# Fitting an antibody to a helical face of a Brevibacillus protein

The surface this antibody covers is mostly helical: a patch of tyrosines and aliphatic side chains, bordered by charged residues and a short polar loop. It belongs to the UPF0122 protein BRLA_c033370 from Brevibacillus.

Target sequence: MLEKTNQVNLLFDFYASLLKGKQREYLELYYLDDLSLSEIAEMHEVSRQAVYDHIKRAEKQLYEYDEKLKLTAKYEQRQEVVRMMINLVEATGGDDTREELLILLRQLSEMD

Starting antibody Fv: VH: QVQLQESGPGLVKPSETLSLTCTVSGFSLSKNFLHWVRQAPGKGLEWLGVIDDDGETYYNTPFTSRLTISVDTSKNQFSLKLSSVTAADTAVYYCARGTIFPLYHWGQGTLVTVSS VL: EIVLTQSPDFQSVTPKEKVTITCRASQSIDDDLHWYQQKPDQSPKLLIKHASILESGIPSRFSGSGSGTDFTLTINSLEAEDAATYYCQQIASFPWTFGQGTKLEIK

Predicted starting complex, target first:
């Protein structure tokens, strides 16, 4: 299980482009640009409650997308299978084929 | 690996101040809110208040004059102080963590009894 | 202040049966409602967020529905380990509030 902050970042990576308007903008400012709620509110001349409401809606929308599309679960399952395959290849002993497999497995693990 | 641990005296005399500490680990204080919730014996959950990652606090209405929530970031500690306690303040006190809104990590709770 | 009223206060249930718990808000809260489970002598645990979104690691027999003022938590095939007290919580506006709780017991 990913730590909750990392889980939100993964949801953002998969689904942020599906969000629109203030929901996407405030979510990006908060999680990517690391602005505080007060800084976002000051920047846009709105209340902290309005920023809260937009980010709350954005986070809910990300979870709804993932409930339907399940990309986070599929990613975690893929990473586990790749980890198991790397472990098996490393246990096999060295040759050129082993090195090529490890390179491909690391590339597959890093595809996003 | 996320841990929240409440600590403080288990017995407090009436009219005195109840003081609790929540020590946290396994997450960054940035982007995390800390809440205090209590539960009187045999009763339901009562939300007391929150401190957000800007240090702003919001308190439940009955407690606005008696409750103080604060943070010491150098110690990864959150504090609750409730003044002028009575027997009605006897409860298990929980600290709980959320990002923006859900309370998805809770401490184990600590019983505080108000009695002479 | 938004009052949440749960029903029933207490229910004695048979394993494998479907259980329905309701939560009614005193004013519209859209879907700003969470559900928690508290087993005896344990801290509460988040089950459902935003009325209908199952928290990671929670069994699929749990589901939530509703918006506005009327919300439902459903356990589709009750297990013995589900004996607990269940609370709804609103986060639409401060102060945040909990429902009074619904205790489920196994017959």
């Amino acid at each position: 299980m990913l730590e909750k902050t990392n889980q939100v970042n993964l949801l953002f990576d998969f689904y942020a482009s599906l969000l629109k308007g203030k929901q996407r903008e405030y979510l990006e400012l908060y999680y990517l640009d690391d602005l505080s709620l007060s800084e976002i509110a000051e920047m846009h001349e709105v209340s902290r409650q309005a920023v809260y409401d937009h980010i709350k809606r954005a986070e809910k929308q990300l979870y709804e997308y993932d409930e339907k599309l399940k990309l986070t679960a599929k990613y975690e399952q893929r990473q586990e299978v790749v980890r198991m395959m790397i472990n098996l290849v490393e246990a096999t002993g060295g040759d050129d084929t082993r090195e090529e497999l490890l390179i491909l497995l690391r590339q597959l693990s890093e595809m996003d | 690996q996320v841990q929240l641990q409440e600590s403080g005296p288990g017995l407090v005399k009436p009219s005195e101040t109840l003081s609790l500490t929540c020590t946290v680990s396994g997450f960054s204080l940035s982007k995390n809110f800390l809440h205090w919730v209590r539960q009187a014996p045999g009763k339901g959950l009562e939300w007391l208040g929150v401190i957000d990652d800007d240090g702003e606090t919001y308190y439940n209405t009955p407690f606005t004059s008696r409750l103080t929530i604060s943070v010491d970031t150098s110690k990864n500690q959150f504090s609750l102080k409730l003044s002028s306690v009575t027997a009605a303040d006897t409860a298990v006190y929980y600290c709980a963590r959320g990002t923006i809104f859900p309370l998805y990590h809770w401490g184990q709770g600590t019983l505080v009894t108000v009695s002479s | 202040e938004i009052v949440l009223t749960q029903s029933p206060d207490f229910q004695s249930v048979t394993p494998k049966e479907k259980v329905t718990i309701t939560c009614r808000a005193s004013q519209s809260i859209d879907d700003d409602l969470h559900w928690y489970q508290q087993k005896p002598d344990q801290s509460p645990k988040l089950l459902i967020k935003h009325a209908s979104i199952l928290e990671s690691g929670i069994p699929s027999r749990f589901s939530g529905s509703g918006s506005g003022t009327d919300f439902t938590l459903t356990i589709n095939s009750l297990e013995a380990e589900d004996a607990a007290t269940y609370y709804c919580q609103q986060i639409a506006s401060f102060p945040w509030t909990f429902g009074q709780g619904t205790k489920l017991e196994i017959k």

Each round applies script-chosen replacements to the parent, the best design so far. All structures, gains, losses and ties here are computed estimates rather than measurements. Numbering runs sequentially along each chain, and residues without a heavy-chain or light-chain label belong to the target.

## Round 1

Q: What do heavy-chain F27Y+T99V and light-chain K49S do?

A: They are predicted to impair binding. In the parent, heavy-chain F27 grazes target E3, heavy-chain T99 grazes Y31 and E59, and light-chain K49 rests against Y63, near the like-charged K4. The variant cannot be placed reliably, so contacts offer no explanation. The parent stays.

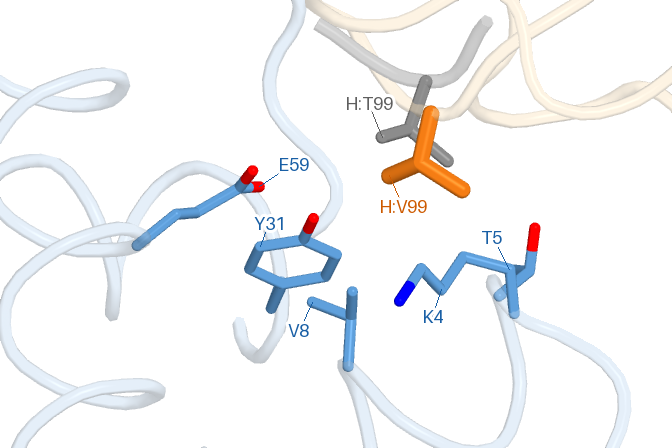
Heavy-chain T99V near target V8, Y31 and E59, with the old side chain gray, the new one orange and target residues blue. Dashes in these pictures mark polar contacts in a single prediction; a bond that most other predictions lack is treated as absent in the text.

## Round 2

Q: How does heavy-chain D53N fare with light-chain S56G?

A: The variant is a poorer predicted binder and is dropped. The original residues only brush target Y30 and M1, respectively. With no trustworthy model of the new complex, the cause remains open.

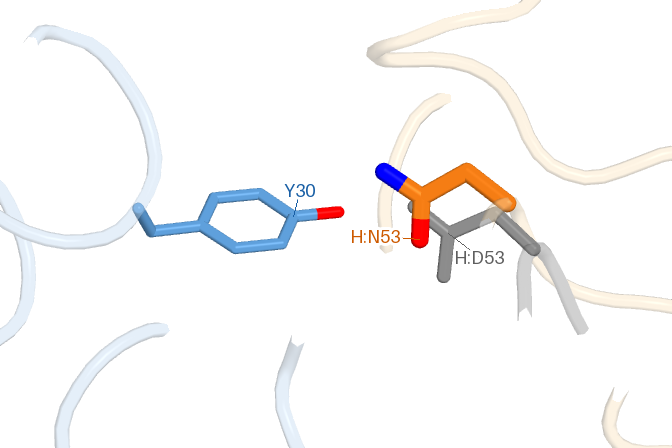
Heavy-chain D53N beside target Y30.

## Round 3

Q: What follows from heavy-chain D54Y and light-chain D30Q?

A: Predicted binding is about level, and the parent stays. Heavy-chain D54 hydrogen-bonds to target S36 and S38 and forms a salt bridge with R48, whereas tyrosine simply leans on S36. Heavy-chain E56 gains a bridge to R48, which may compensate. Light-chain position 30 makes no lasting contact either way.

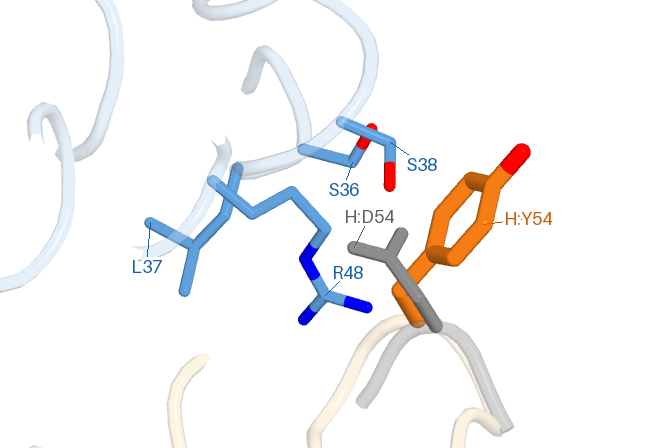
Heavy-chain D54Y with target S36, S38 and R48.

## Round 4

Q: What about heavy-chain S30D with light-chain I91V?

A: The pair is predicted to destabilize the complex severely and is discarded. Heavy-chain S30 sits at the edge of target D34, so an aspartate there might be repelled. Light-chain I91 hydrogen-bonds to K56 through its backbone. The variant's placement is too uncertain to show what happens at either site.

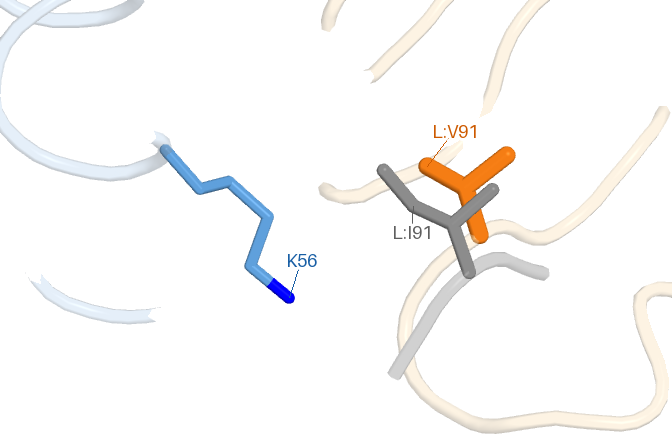
Light-chain I91V beside target K56.

## Round 5

Q: What happens with heavy-chain F101T and light-chain D31T?

A: They are predicted to improve binding, and both carry forward. Heavy-chain T101 keeps the phenylalanine's contact with target K56 but gives up Y52. Neighboring heavy-chain I100 now reaches K56 and E59, perhaps because removing the ring lets the CDR-H3 loop settle. Light-chain T31 trades a salt bridge with K60 for a hydrogen bond and removes a negative charge near E64. Either replacement could be responsible.

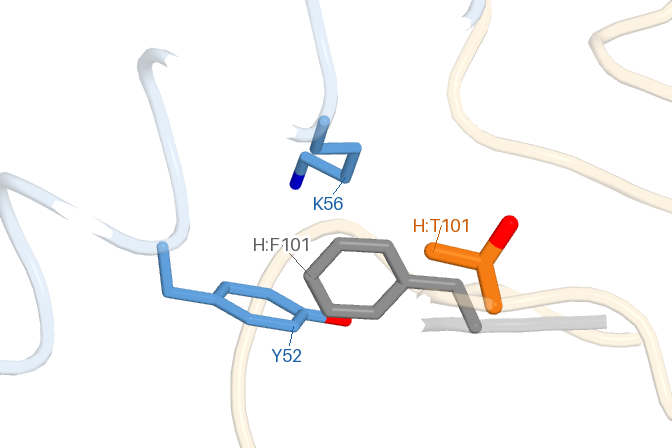
Heavy-chain F101T with target Y52 and K56.

## Round 6

Q: How does the complex respond to heavy-chain D54L+T99R?

A: It is predicted to be less stable, so the parent stays. Where threonine only grazes target E59, heavy-chain R99 lies against V8 and Y31 and hydrogen-bonds to N9 and Y31. However, leucine cannot keep the aspartate's bonds to S36 and S38, and heavy-chain K31 and I100 lose hydrogen bonds too. Those losses may outweigh the new contacts.

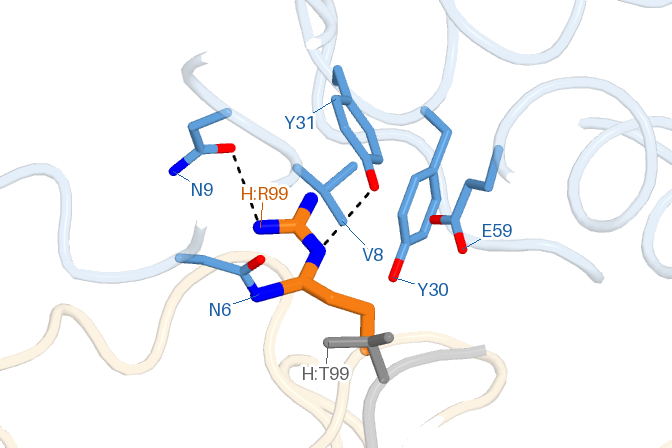
Heavy-chain T99R among target V8, N9, Y31 and E59.

## Round 7

Q: What comes of heavy-chain Y104D and light-chain A92Y?

A: Predicted binding hardly moves, and neither is kept. Heavy-chain position 104 loses its hydrogen bond to target Y63 and most of its contact with K4, while light-chain position 92 loses its backbone bond to K56. A new bond from heavy-chain D53 to Y30 may offset some of this.

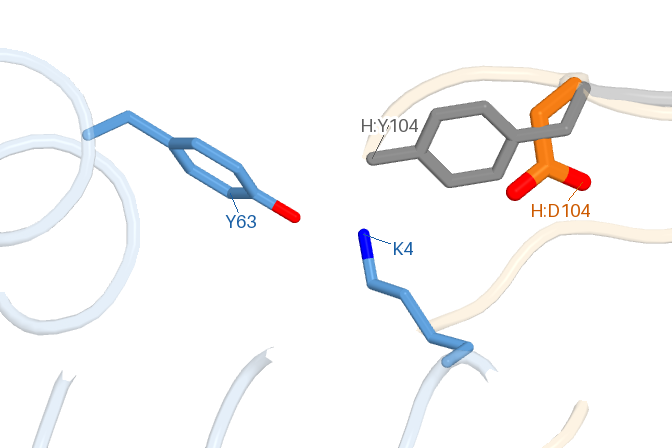
Heavy-chain Y104D with target K4 and Y63.

## Round 8

Q: Where do heavy-chain P102I and light-chain A92E+F94Y lead?

A: They give a better predicted binder, which becomes the parent. Heavy-chain I102 reaches target Y63, where proline has no steady contact. Light-chain Y94 settles against Y52, which phenylalanine only brushes, and light-chain E92 preserves the backbone bond to K56. Covering more of the two tyrosine rings plausibly helps, although the three effects cannot be separated.

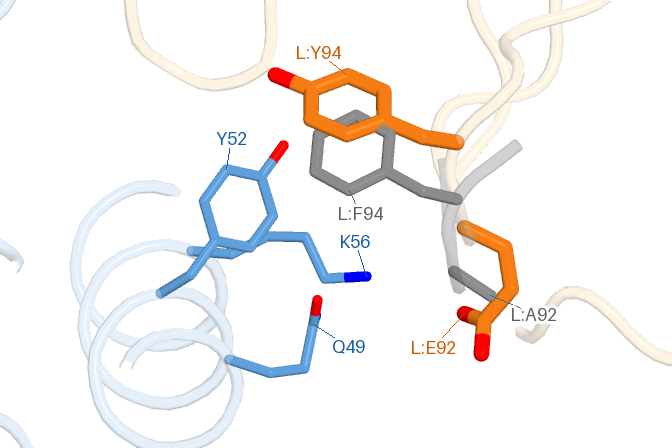
Light-chain A92E+F94Y near target Q49, Y52 and K56.

## Round 9

Q: What is the effect of heavy-chain F33W with light-chain H50L?

A: Together they are predicted to stabilize the complex, and both are kept. Heavy-chain F33 only skims target Y30, L37 and Y52. Tryptophan, with its larger ring system and NH donor, presses against L37 and Y52 and hydrogen-bonds to Y30. Light-chain L50 retains the histidine's contact with K60 and adds Y63. Both appear to fill space beside the target's aromatic side chains.

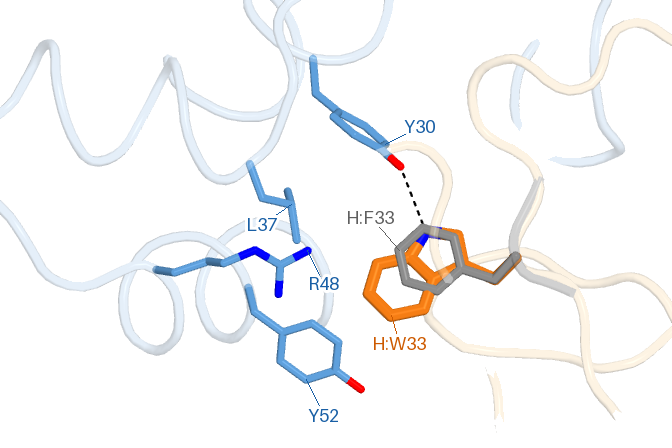
Heavy-chain F33W with target Y30, L37 and Y52.

## Round 10

Q: How does light-chain T31S+D32L+Y94W compare?

A: It is about as good a predicted binder as the parent, which stays. Leucine still touches target K60 but forfeits the aspartate's salt bridges to K56 and K60. New bridges from light-chain D30 and E92 to R57 may make up the difference. Tryptophan keeps the Y52 contact, and serine, like threonine, is peripheral.

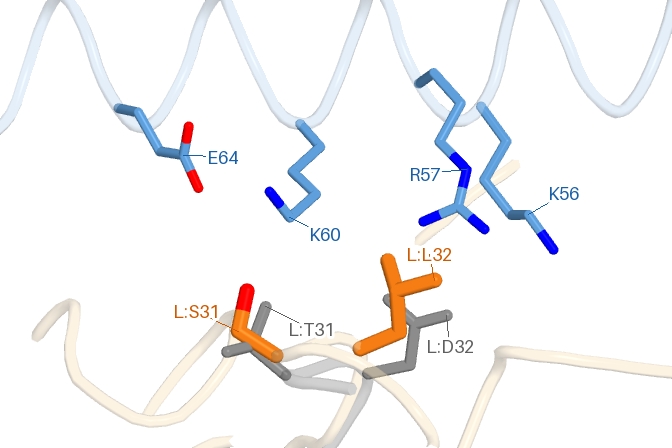
Light-chain T31S+D32L near target K56, R57, K60 and E64.

## Round 11

Q: What do heavy-chain D53Y and light-chain D32W bring?

A: They are predicted to impair binding and are dropped. Light-chain W32 spreads across target K56, R57 and K60 at the cost of two salt bridges. Heavy-chain Y53 loses the aspartate's bond to Y30, and heavy-chain K31 and R97 also shed hydrogen bonds. The added packing apparently cannot repay these polar losses.

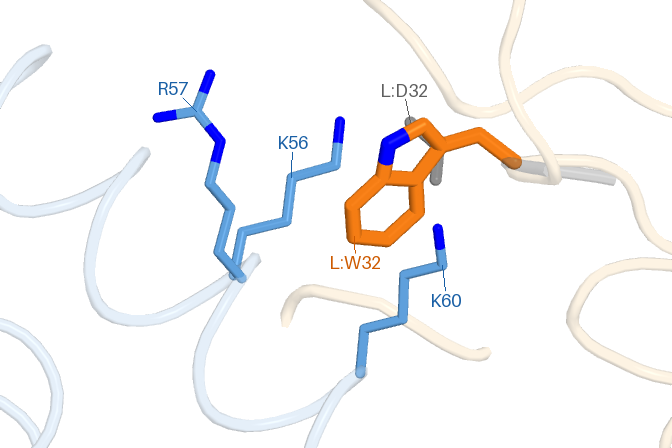
Light-chain D32W with target K56, R57 and K60.

## Round 12

Q: What happens with heavy-chain W33S and light-chain S56G+Y94N?

A: The result is a far poorer predicted binder, so the parent stays. None of the new residues holds a steady contact. The tryptophan's contacts with target Y30, L37 and Y52 vanish, as do the tyrosine's packing against Y52 and a faint touch between light-chain S56 and E76. Removing two rings from around Y52 is the likeliest cause.

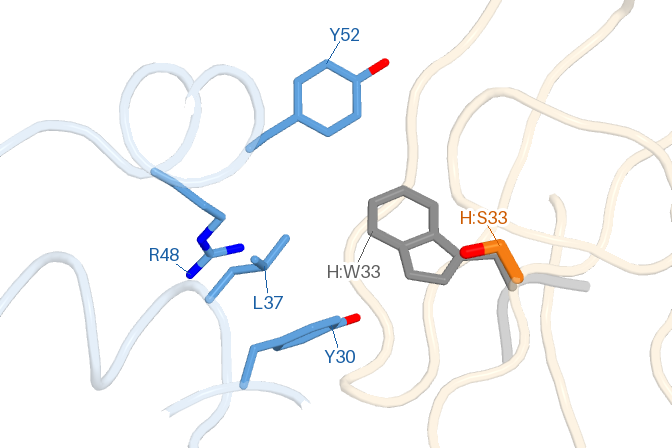
Heavy-chain W33S with target Y30, L37 and Y52.

## Round 13

Q: How do heavy-chain E56Q and light-chain T31D+E55D fare?

A: Their predicted effect is roughly neutral, and none is kept. Glutamine loosens the contact with target R48. Light-chain D31, replacing a threonine that now only grazes K60, regains its salt bridge there but again sits near the negative E64. Light-chain D55 exchanges a hydrogen bond to Q7 for a bridge to K4. These trades seem to cancel.

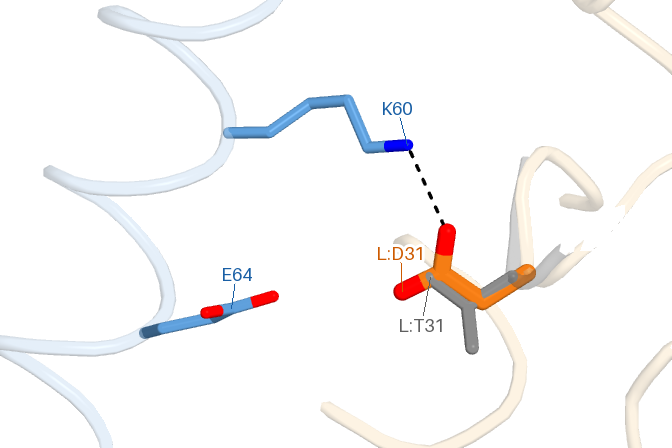
Light-chain T31D near target K60 and E64.

## Round 14

Q: What about heavy-chain I100F with light-chain L54F?

A: The pair is predicted to impair binding greatly and is discarded. Heavy-chain I100 nestles among target Y30, L37, Y52, I55 and K56, but phenylalanine keeps only Y52. A flat, rigid ring probably fits this spot less well than a branched chain. The light-chain replacement loses just a glancing contact with E67, though it may contribute.

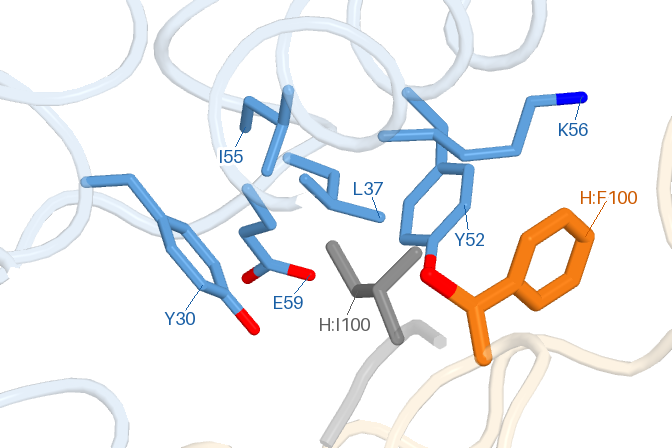
Heavy-chain I100F among target Y30, L37, Y52, I55 and K56.

## Round 15

Q: What results from heavy-chain K31R+W33I and light-chain K49I?

A: They are predicted to destabilize the complex, and the parent stays. Arginine keeps the salt bridge to target D34 but loses hydrogen bonds to N6 and L35. Heavy-chain I33 merely brushes Y30 and Y31, giving up the tryptophan's packing and hydrogen bond, while light-chain I49 still meets Y63. The antibody shifts and heavy-chain D52 loses its bridge to R48, suggesting that the effects spread beyond the replaced residues.

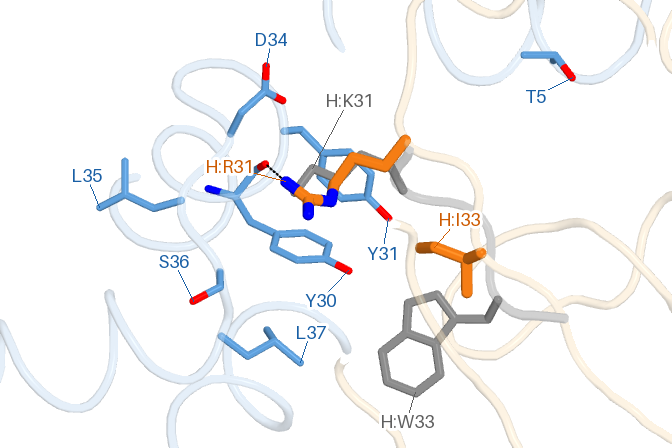
Heavy-chain K31R+W33I near target Y30, Y31, D34 and L37.

## What this target wants

The best design comes from round 9 and carries heavy-chain F33W+F101T+P102I and light-chain D31T+H50L+A92E+F94Y. It is a far better predicted binder than the start, with moderate confidence in the modelled interface.

Final design: VH: QVQLQESGPGLVKPSETLSLTCTVSGFSLSKNWLHWVRQAPGKGLEWLGVIDDDGETYYNTPFTSRLTISVDTSKNQFSLKLSSVTAADTAVYYCARGTITILYHWGQGTLVTVSS VL: EIVLTQSPDFQSVTPKEKVTITCRASQSIDTDLHWYQQKPDQSPKLLIKLASILESGIPSRFSGSGSGTDFTLTINSLEAEDAATYYCQQIESYPWTFGQGTKLEIK

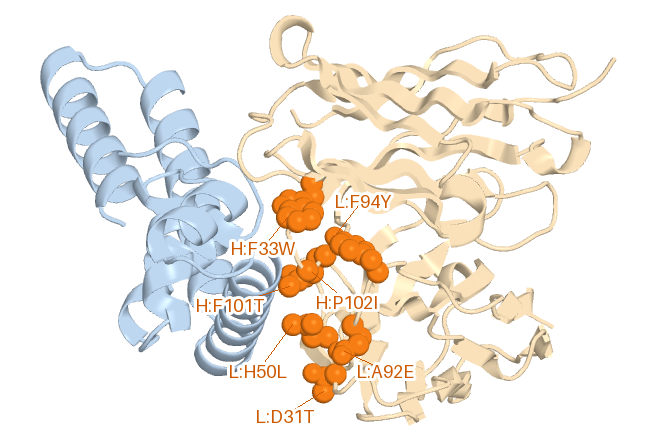
The final complex, with the target pale blue, the binder pale orange and side chains that differ from the start as orange spheres.

Because replacements come in groups, lessons about single positions are inferences. The predictions favor close packing around target Y30, L37 and Y52: a branched isoleucine at heavy-chain 100, a small threonine beside it at 101, tryptophan at heavy-chain 33 and an aromatic ring at light-chain 94. Over Y63, they favor aliphatic side chains at heavy-chain 102 and light-chain 50 and 53.

Around this core, the favored designs keep polar partners: heavy-chain K31 for D34 and the nearby backbone, heavy-chain D52 and D54 for R48, and light-chain D32 for K56 and K60. Losing a salt bridge appears tolerable when another acid forms one nearby. The predictions argue against shrinking the rings around Y52, putting phenylalanine at heavy-chain 100, trading several hydrogen bonds for bulk and, more tentatively, placing an acid beside target D34.